# Swapping residues in an antibody against a DUF6894 protein

The target is a DUF6894 domain-containing protein from Hyphomicrobium.

Target sequence: MRYYFHLESGTNIHIDPRGVDFERRTDVINHASAMARDLGDDERWVGWSLRVIDEGNAEVFCVPIRASVLSTK

Starting antibody Fv, numbered sequentially along each chain: VH: QVQLQQSGPRLVRPSQTLSLTCAISGDSHRSYGMTWSWIRQSPSRGLEWLGRTIPGSKFVNDYAVSVKSRITVNPDTSRNQFTLQLNSVTPEDTALYYCAREFKYMPEDDIWGQGTLVTVSS VL: QSALTQPASVSGSPGQSITISCTGTSSDVGRSNYVSWYQQHPDKAPKVLLYEFSGRSSGVSSRFSGSKSGNTASLTISGLQAEDQADYHCSSIAGGGTYVFGGGTKLTVL

The predicted pose of the binder on its target:
Amino acid sequence: MRYYFHLESGTNIHIDPRGVDFERRTDVINHASAMARDLGDDERWVGWSLRVIDEGNAEVFCVPIRASVLSTK
Amino acid sequence: QVQLQQSGPRLVRPSQTLSLTCAISGDSHRSYGMTWSWIRQSPSRGLEWLGRTIPGSKFVNDYAVSVKSRITVNPDTSRNQFTLQLNSVTPEDTALYYCAREFKYMPEDDIWGQGTLVTVSS
Amino acid sequence: QSALTQPASVSGSPGQSITISCTGTSSDVGRSNYVSWYQQHPDKAPKVLLYEFSGRSSGVSSRFSGSKSGNTASLTISGLQAEDQADYHCSSIAGGGTYVFGGGTKLTVL
């Protein structure tokens, strides 16, 4: 099944226009969590959320983007 | 800053496998949110996105339908590289090949390699 | 053969405005706002000018603007300058996340 990983903050949205295919839902959640940690290294995205939508337009997961432990402020 | 350096043979015979390497240099090892892609350009077909490998707990590959039966993109994290293999090439595969690191949301953050012209000819 | 149709060449004189079209179908250009425009000078990799059909990349002059109507996206360059002479490519995303390009347009500045 194809999943889309959108960035959002309030009314601001960056759409994942291509998505990624996964066979297992747990792999999707693990991928989103890891992606949110990596995005936390970029201060532009700190405080945004990563929202995961399936191809049927149902929300699967949503995780906040927080500053990484290894990030320099 | 991150830079991509390409290497590989510039002449390949029909029916052989085209193999190219993209070496990643710089201090960034951020993997999620970025994808590692191959794009080619020819006078007859213009730009063509070929495929990508997507970092995660496992790497996930995503290939263009036109080459899906012949293409493999392999990450090599131990050498900080990723490779393109295109099997059973014909003269129609003659092109300028680029590797790229693509950011999912902001194309201005994309980084492209220098390009490698590959000729498929007898 | 490219999935999106662009004119092979366009020309203009300094100071003029020119428009380059990118025509697809209801399943790609007409389906979504994910149209990008790339500028490519000789012997260089393409560089994104516009994304999401009209959003300009950092440092790109406001002389470059984009629009979309139906199945056609357009790049307009106003106040044409000699350094604008380059190849221009459009791209879109079709259903299933398929990334497609136009055939490219050579812009000549007379």

All structures and outcomes here are computed predictions, with nothing measured in an experiment.

## Trial 1

Q: Heavy-chain F103 rests against target L39 and W45, and heavy-chain M106 also meets W45. Would F103W with M106V make the binder better?

A: Probably not; predicted binding looks unchanged, and the starting design remains the current lead. W103 only grazes target L7 and W45, and V106 grazes target H14. Heavy-chain S31 and D109 lose their bonds to target D38 and R44. The contacts do not explain why these losses cost so little.

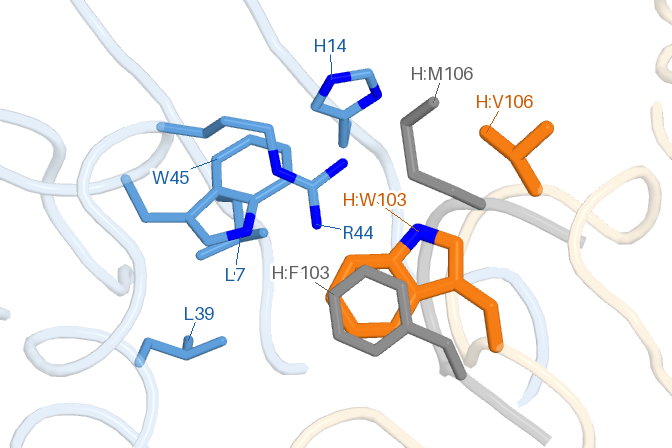
Heavy-chain F103W and M106V near target L7, H14, L39, R44 and W45, with old side chains gray, new ones orange and target residues blue. Throughout, dashed lines are the polar contacts of just the one model drawn; the description keeps to bonds found in a majority of the models.

## Trial 2

Q: Heavy-chain Y32 lies against target A34, M35 and D38. Heavy-chain Y105 nestles among target F5, L7, H14, I15, D16 and M35, hydrogen-bonding to the F5 backbone. How does Y32Q with Y105I look for binding?

A: Poor; predicted binding deteriorates sharply. The variant cannot be placed reliably on the target. Isoleucine lacks the ring and hydroxyl that seem to suit the pocket around position 105, though either swap could be responsible.

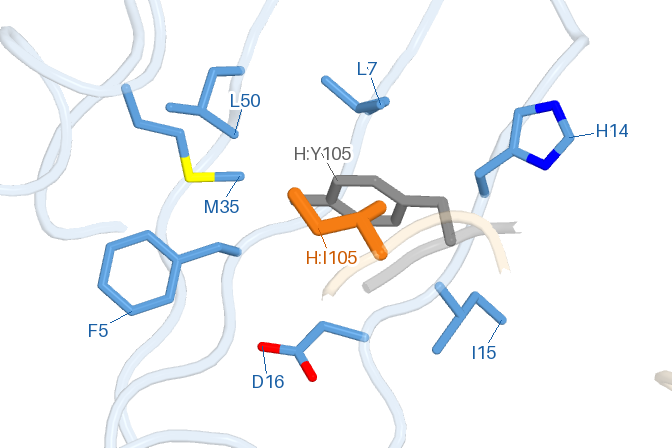
Heavy-chain Y105I among target F5, L7, H14, I15, D16, M35 and L50.

## Trial 3

Q: Heavy-chain S31 makes a backbone hydrogen bond to target D38, and heavy-chain D109 forms a salt bridge with target R44. How would binding shift if the binder took on S31I and D109R?

A: It would likely weaken a great deal, and the prediction gives no dependable pose. D109R puts a positive charge opposite R44, which may cost more than simply losing the bridge, as in trial 1. S31I could also contribute.

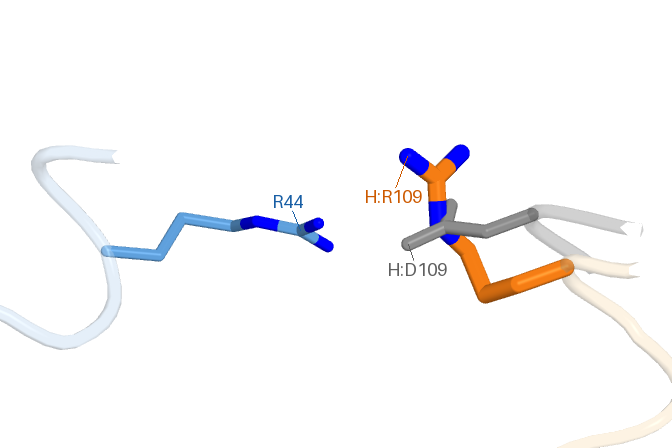
Heavy-chain D109R beside target R44, with the variant laid onto the earlier design's pose.

## Trial 4

Q: Heavy-chain K58 sits near target R24, another positive charge. Does the K58I variant hold on to the target more tightly?

A: Seemingly not; its predicted grip stays similar. I58 leans against target D27. Any relief from repulsion may be offset by setting a hydrophobic side chain beside an acidic one. The current lead keeps K58.

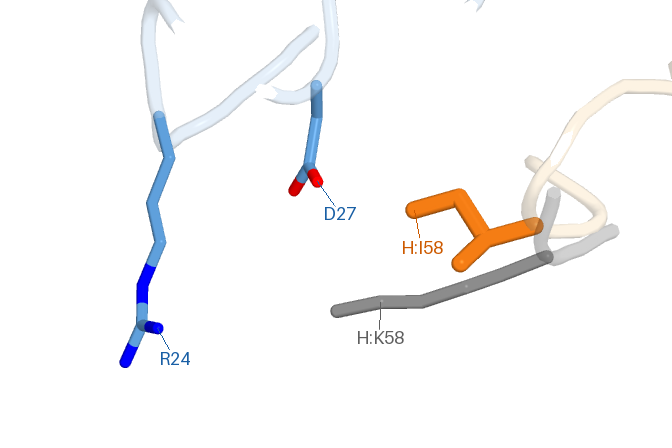
Heavy-chain K58I near target R24 and D27.

## Trial 5

Q: Heavy-chain Y32, in CDR-H1, covers target A34, M35 and D38 and makes a backbone hydrogen bond to D38. Would Y32A strengthen how the binder grips the target?

A: Yes, it strengthens predicted binding, and this variant becomes the current lead. A32 sits against target D38 and L39, and heavy-chain S57 now reaches target N30. Heavy-chain positions 31 and 32 lose their hydrogen bonds to D38, and heavy-chain F103 leaves L39. Removing the bulky ring plausibly lets the loops settle more comfortably along the target helix.

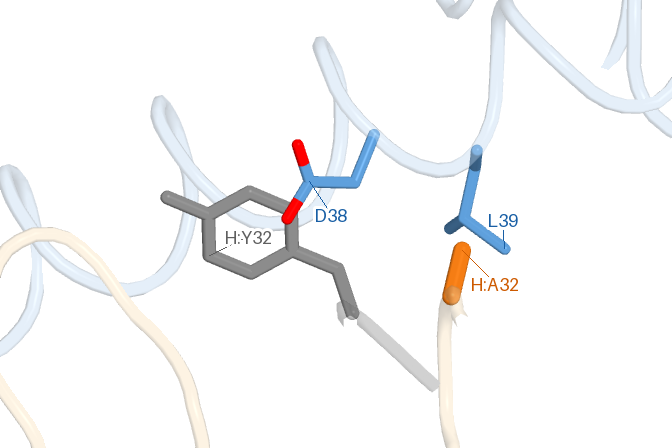
Heavy-chain Y32A near target D38 and L39, with the old binder laid onto the new pose.

## Trial 6

Q: Heavy-chain I54, in CDR-H2, makes a hydrophobic contact with target V20. Verdict on I54L?

A: Neutral, by prediction. L54 only brushes target V20 and H31. Heavy-chain R30 loses the salt bridge it has with target D42 in the current lead, but also moves away from the like charge of target R44. Leucine probably preserves enough hydrophobic bulk to stand in for isoleucine.

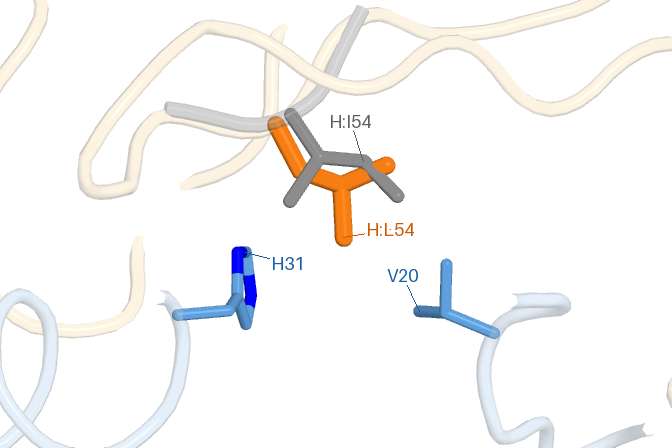
Heavy-chain I54L near target V20 and H31.

## Trial 7

Q: In the current lead, heavy-chain M106 of CDR-H3 just reaches target H14. Would M106L make the binder better?

A: Probably not; computed binding looks unchanged, so M106 stays. L106 fits more closely against target H14 and W45, while heavy-chain R30 again parts from target D42 and R44. Leucine seems compatible with these rings, but the closer fit brings no net benefit here.

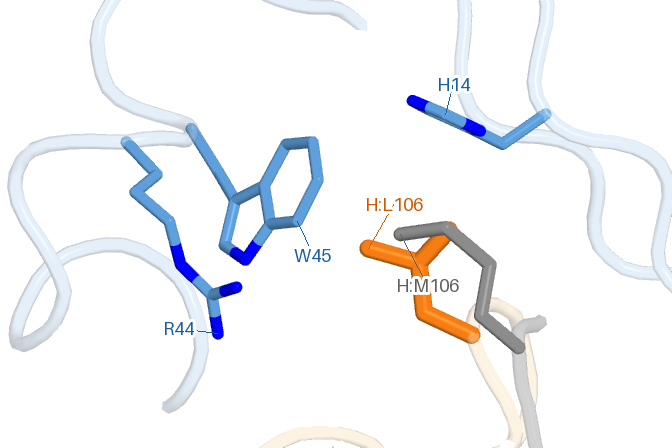
Heavy-chain M106L near target H14, R44 and W45.

## Trial 8

Q: Heavy-chain I54 contacts target V20, and heavy-chain G56 skims target H31 and A34. How does I54A with G56R look for binding?

A: Poor; modelled binding falls steeply, with no trustworthy pose to inspect. Alanine may be too short to reach V20, and arginine may crowd the helix that glycine lies against. This trial cannot separate those effects.

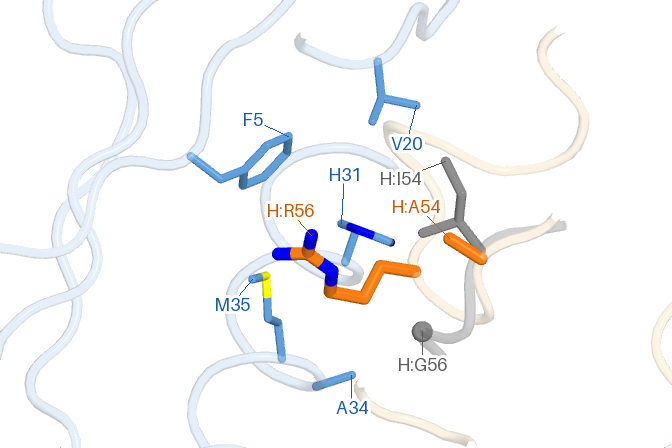
Heavy-chain G56R and I54A near target F5, V20, H31, A34 and M35, with the variant laid onto the earlier design's pose.

## Trial 9

Q: Heavy-chain G56 lies just within reach of target H31 and A34. How would binding shift if the binder took on G56L alone?

A: It is predicted to weaken greatly. L56 presses on H31, but heavy-chain S57 loses target N30 and heavy-chain V60 loses target F22. The added bulk seems to prop CDR-H2 away from the surface, gaining a contact at its neighbours' expense.

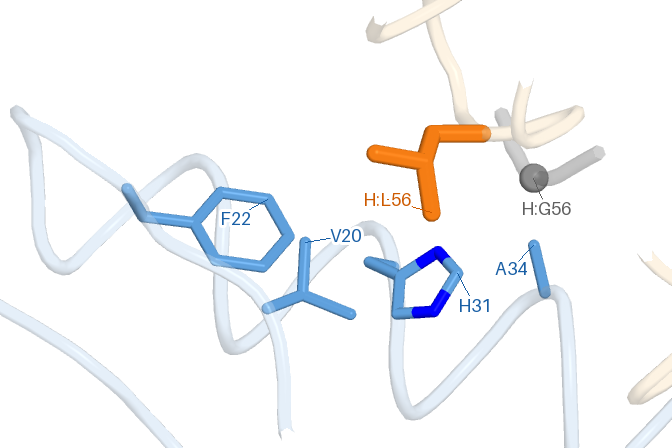
Heavy-chain G56L near target V20, F22, H31 and A34.

## Trial 10

Q: Heavy-chain G33 grazes target M35 and L39, heavy-chain S57 meets target N30, and heavy-chain Y105 fills the pocket by target F5. Light-chain G96 makes a backbone hydrogen bond to target R2. Does a variant with heavy-chain G33N, S57R and Y105K plus light-chain G96L hold on more tightly?

A: Seemingly not; its predicted grip loosens drastically, and its placement is uncertain. Putting a charged lysine into a largely hydrophobic pocket is a plausible cause, but the other swaps may share the blame.

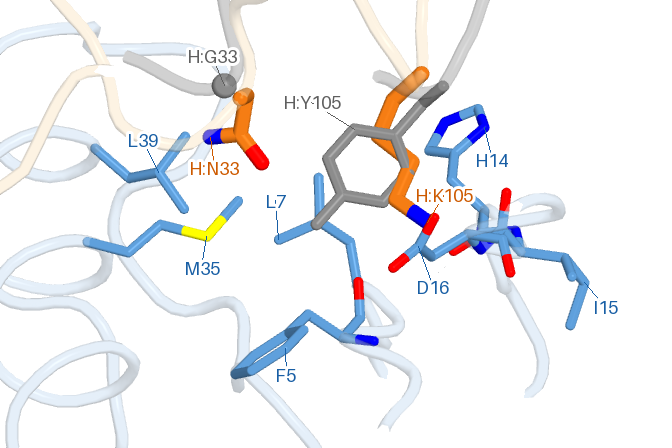
Heavy-chain Y105K and G33N near target F5, L7, H14, M35 and L39, with the variant laid onto the earlier design's pose.

## Trial 11

Q: Light-chain Y34 rests on target I15 and P17, and the backbone of light-chain G96 bonds to target R2. Would Y34G with G96D strengthen the binder's grip?

A: No, it weakens the modelled grip. G34 has no lasting target contact, and D96 only brushes target R18. Heavy-chain D62 switches its salt bridge from target R2 to R18. Losing the ring against the target loop, the glycine's backbone bond, or both could account for the decline.

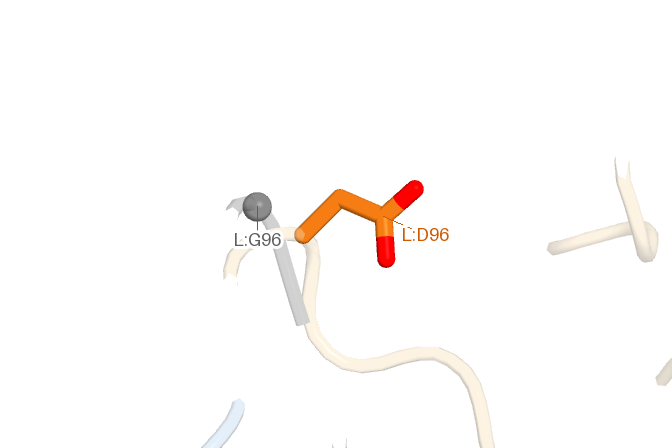
Light-chain G96D, with the old binder laid onto the new pose and no target residue close enough to draw.

## Trial 12

Q: Heavy-chain I54 sits against V20 on a target strand. Verdict on I54Q?

A: Detrimental to predicted binding. Q54 makes only glancing contact with target V20 and H31, and light-chain Y34 loses target I15. Leucine touched V20 and H31 just as lightly without penalty, which suggests that hydrophobic character matters more here than exact shape.

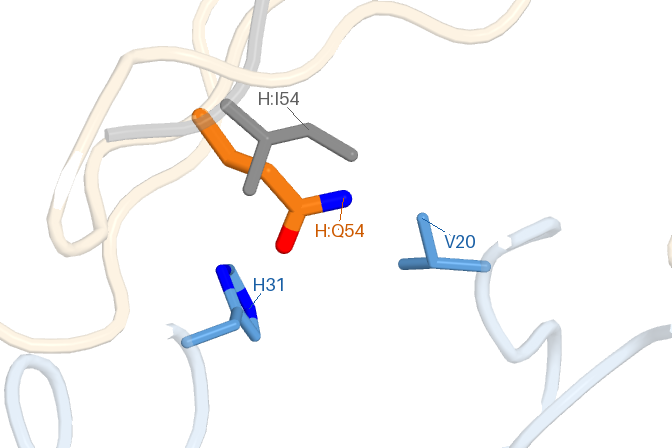
Heavy-chain I54Q near target V20 and H31.

## Trial 13

Q: Heavy-chain R30 pairs with target D42, heavy-chain G33 skims target M35 and L39, and heavy-chain Y105 occupies its pocket. Light-chain I93 contacts target P17 and R18. Would heavy-chain R30L, G33R and Y105M with light-chain I93V make the binder better?

A: Probably not; predicted binding looks worse. L30 has no steady contact, while R33 takes over the D42 salt bridge and lies along target D38 and L39. M105 keeps part of the pocket and makes a backbone hydrogen bond to target H14, but loses target I15, D16 and the bond to F5. V93 retains only R18. The new contacts may fail to repay the thinner coverage of target I15 to P17, though no swap is isolated.

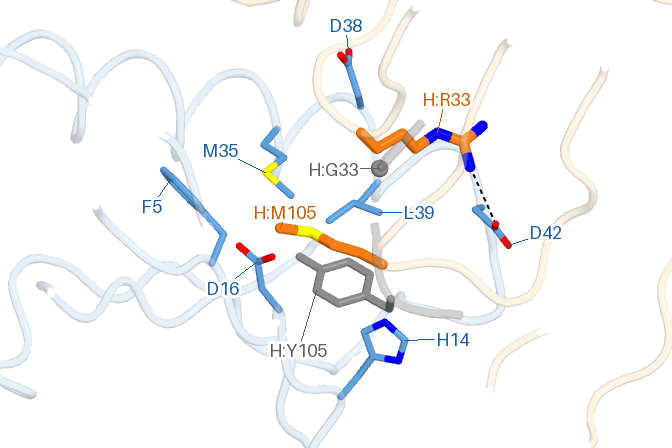
Heavy-chain Y105M and G33R near target F5, H14, D16, M35, D38, L39 and D42.

## Trial 14

Q: In CDR-L3, light-chain I93 touches target P17 and R18, and light-chain G97 makes a backbone hydrogen bond to R18. How does I93Y with G97Y look for binding?

A: Poor; computed binding deteriorates severely. Y93 keeps the old contacts and hydrogen-bonds to the P17 backbone, while Y97 meets target R2 and bonds to target E55. However, the backbone bonds from light-chain positions 96 and 97 to R2 and R18 disappear, as does the salt bridge from heavy-chain R30 to target D42. The large rings may disturb a loop that fits through its backbone.

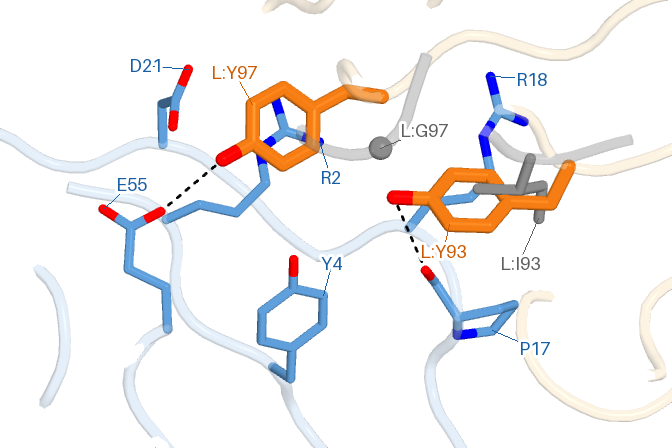
Light-chain G97Y and I93Y near target R2, Y4, P17, R18, D21 and E55.

## Trial 15

Q: Heavy-chain H29 and E108 have no steady target contact. Heavy-chain K104 lies against target D16 and M35, and light-chain Y34 against target I15 and P17. How would binding shift with heavy-chain H29I, K104T and E108S plus light-chain Y34F?

A: It is expected to strengthen, and all four swaps enter the current lead. T104 keeps D16 but leaves M35, while I29 and S108 stay off the target. F34 retains I15 and P17, so that contact appears not to need the hydroxyl. Heavy-chain R52 and V60 gain contact with target R18 and V20, respectively, and heavy-chain R30 parts from target D42 and R44. The loops may sit better overall, but no single swap can be credited.

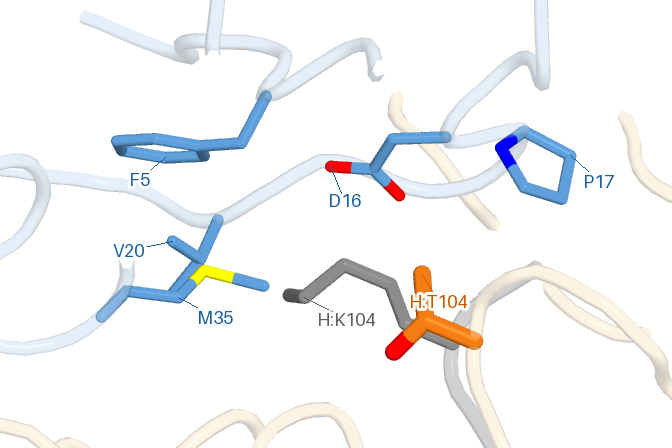
Heavy-chain K104T near target F5, D16, P17, V20 and M35.

## Trial 16

Q: Light-chain Y99 lies against target R18. Does the Y99G variant hold on to the target more tightly?

A: Seemingly not; its modelled grip stays similar, and Y99 is kept. G99 hardly reaches R18. The ring may be dispensable because other residues, including heavy-chain W49 and light-chain I93, still surround that arginine.

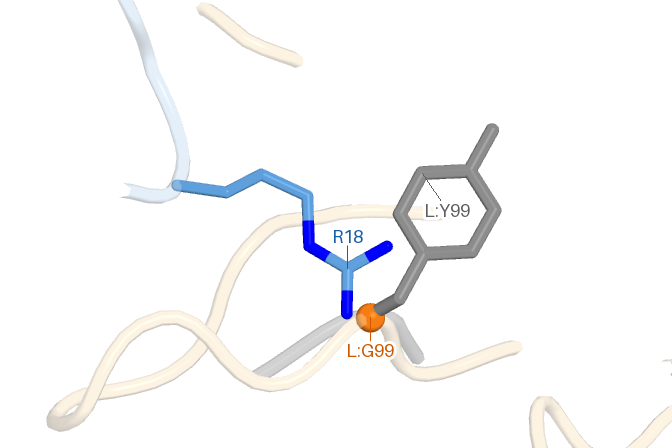
Light-chain Y99G beside target R18.

## Trial 17

Q: Heavy-chain G56 lightly touches H31 and A34 on the target helix. Would G56S strengthen how the binder grips the target?

A: No, it weakens the predicted grip, even though S56 contacts H31 and hydrogen-bonds to it. Serine costs less than leucine did on an earlier lead. That fits a tight space, or a loop shape that needs glycine's backbone freedom.

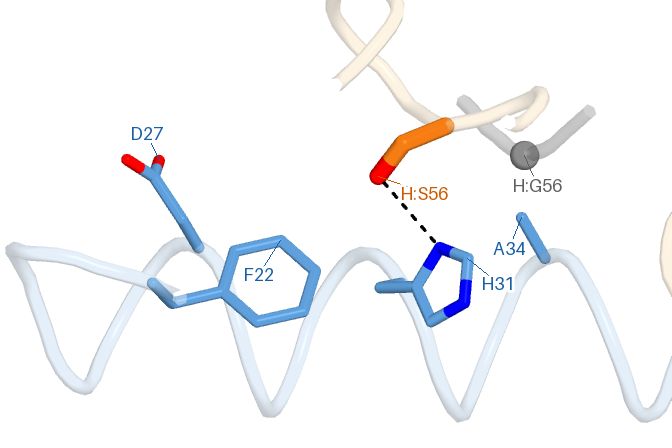
Heavy-chain G56S near target F22, D27, H31 and A34.

## Trial 18

Q: Heavy-chain S31 now has no steady target contact, and heavy-chain M106 only grazes target H14, R44 and W45. Verdict on S31N with M106L?

A: Beneficial, by prediction, and both swaps join the current lead. N31 brushes target D38, and L106 settles against H14 and W45. Heavy-chain A32 trades target L39 for A34 and gains a backbone hydrogen bond to D38, while heavy-chain K58 forms a salt bridge with target D27. M106L alone was neutral on an earlier lead, so the gain may come from S31N, the pairing or the changed background.

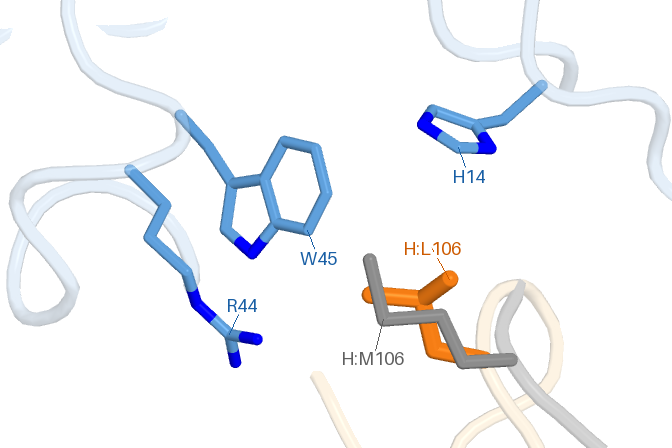
Heavy-chain M106L beside target H14, R44 and W45.

## The final design and what the target wants

The best design comes from trial 18 and is predicted to bind far better than the start. It carries heavy-chain H29I, S31N, Y32A, K104T, M106L and E108S, plus light-chain Y34F.

Final sequence: VH: QVQLQQSGPRLVRPSQTLSLTCAISGDSIRNAGMTWSWIRQSPSRGLEWLGRTIPGSKFVNDYAVSVKSRITVNPDTSRNQFTLQLNSVTPEDTALYYCAREFTYLPSDDIWGQGTLVTVSS VL: QSALTQPASVSGSPGQSITISCTGTSSDVGRSNFVSWYQQHPDKAPKVLLYEFSGRSSGVSSRFSGSKSGNTASLTISGLQAEDQADYHCSSIAGGGTYVFGGGTKLTVL

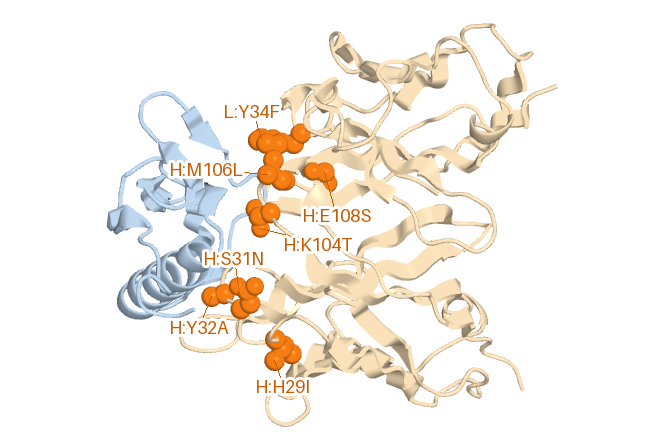
The whole final complex, with the target pale blue, the binder pale orange and side chains that differ from the start as orange spheres.

The predictions favor tyrosine at heavy-chain 105, filling the pocket around target F5, L7, H14 and M35. Every variant replacing it fares worse, although each carries other swaps too. Beside it, hydrophobic heavy-chain F103 and L106 cover target W45, with some tolerance for alternatives.

Along the target helix, they favor small residues: alanine at heavy-chain 32 and glycine at heavy-chain 56. Target V20 is best met by isoleucine or leucine at heavy-chain 54. With less certainty, since the swaps came in groups, they favor an aromatic ring at light-chain 34 against target I15 and P17, glycines at light-chain 96 and 97 bonding to target R2 and R18, and an acid at heavy-chain 109 facing target R44.

They argue against added bulk at heavy-chain 56 and polar glutamine at heavy-chain 54, and more tentatively against a positive charge at heavy-chain 109 or large rings at light-chain 93 and 97.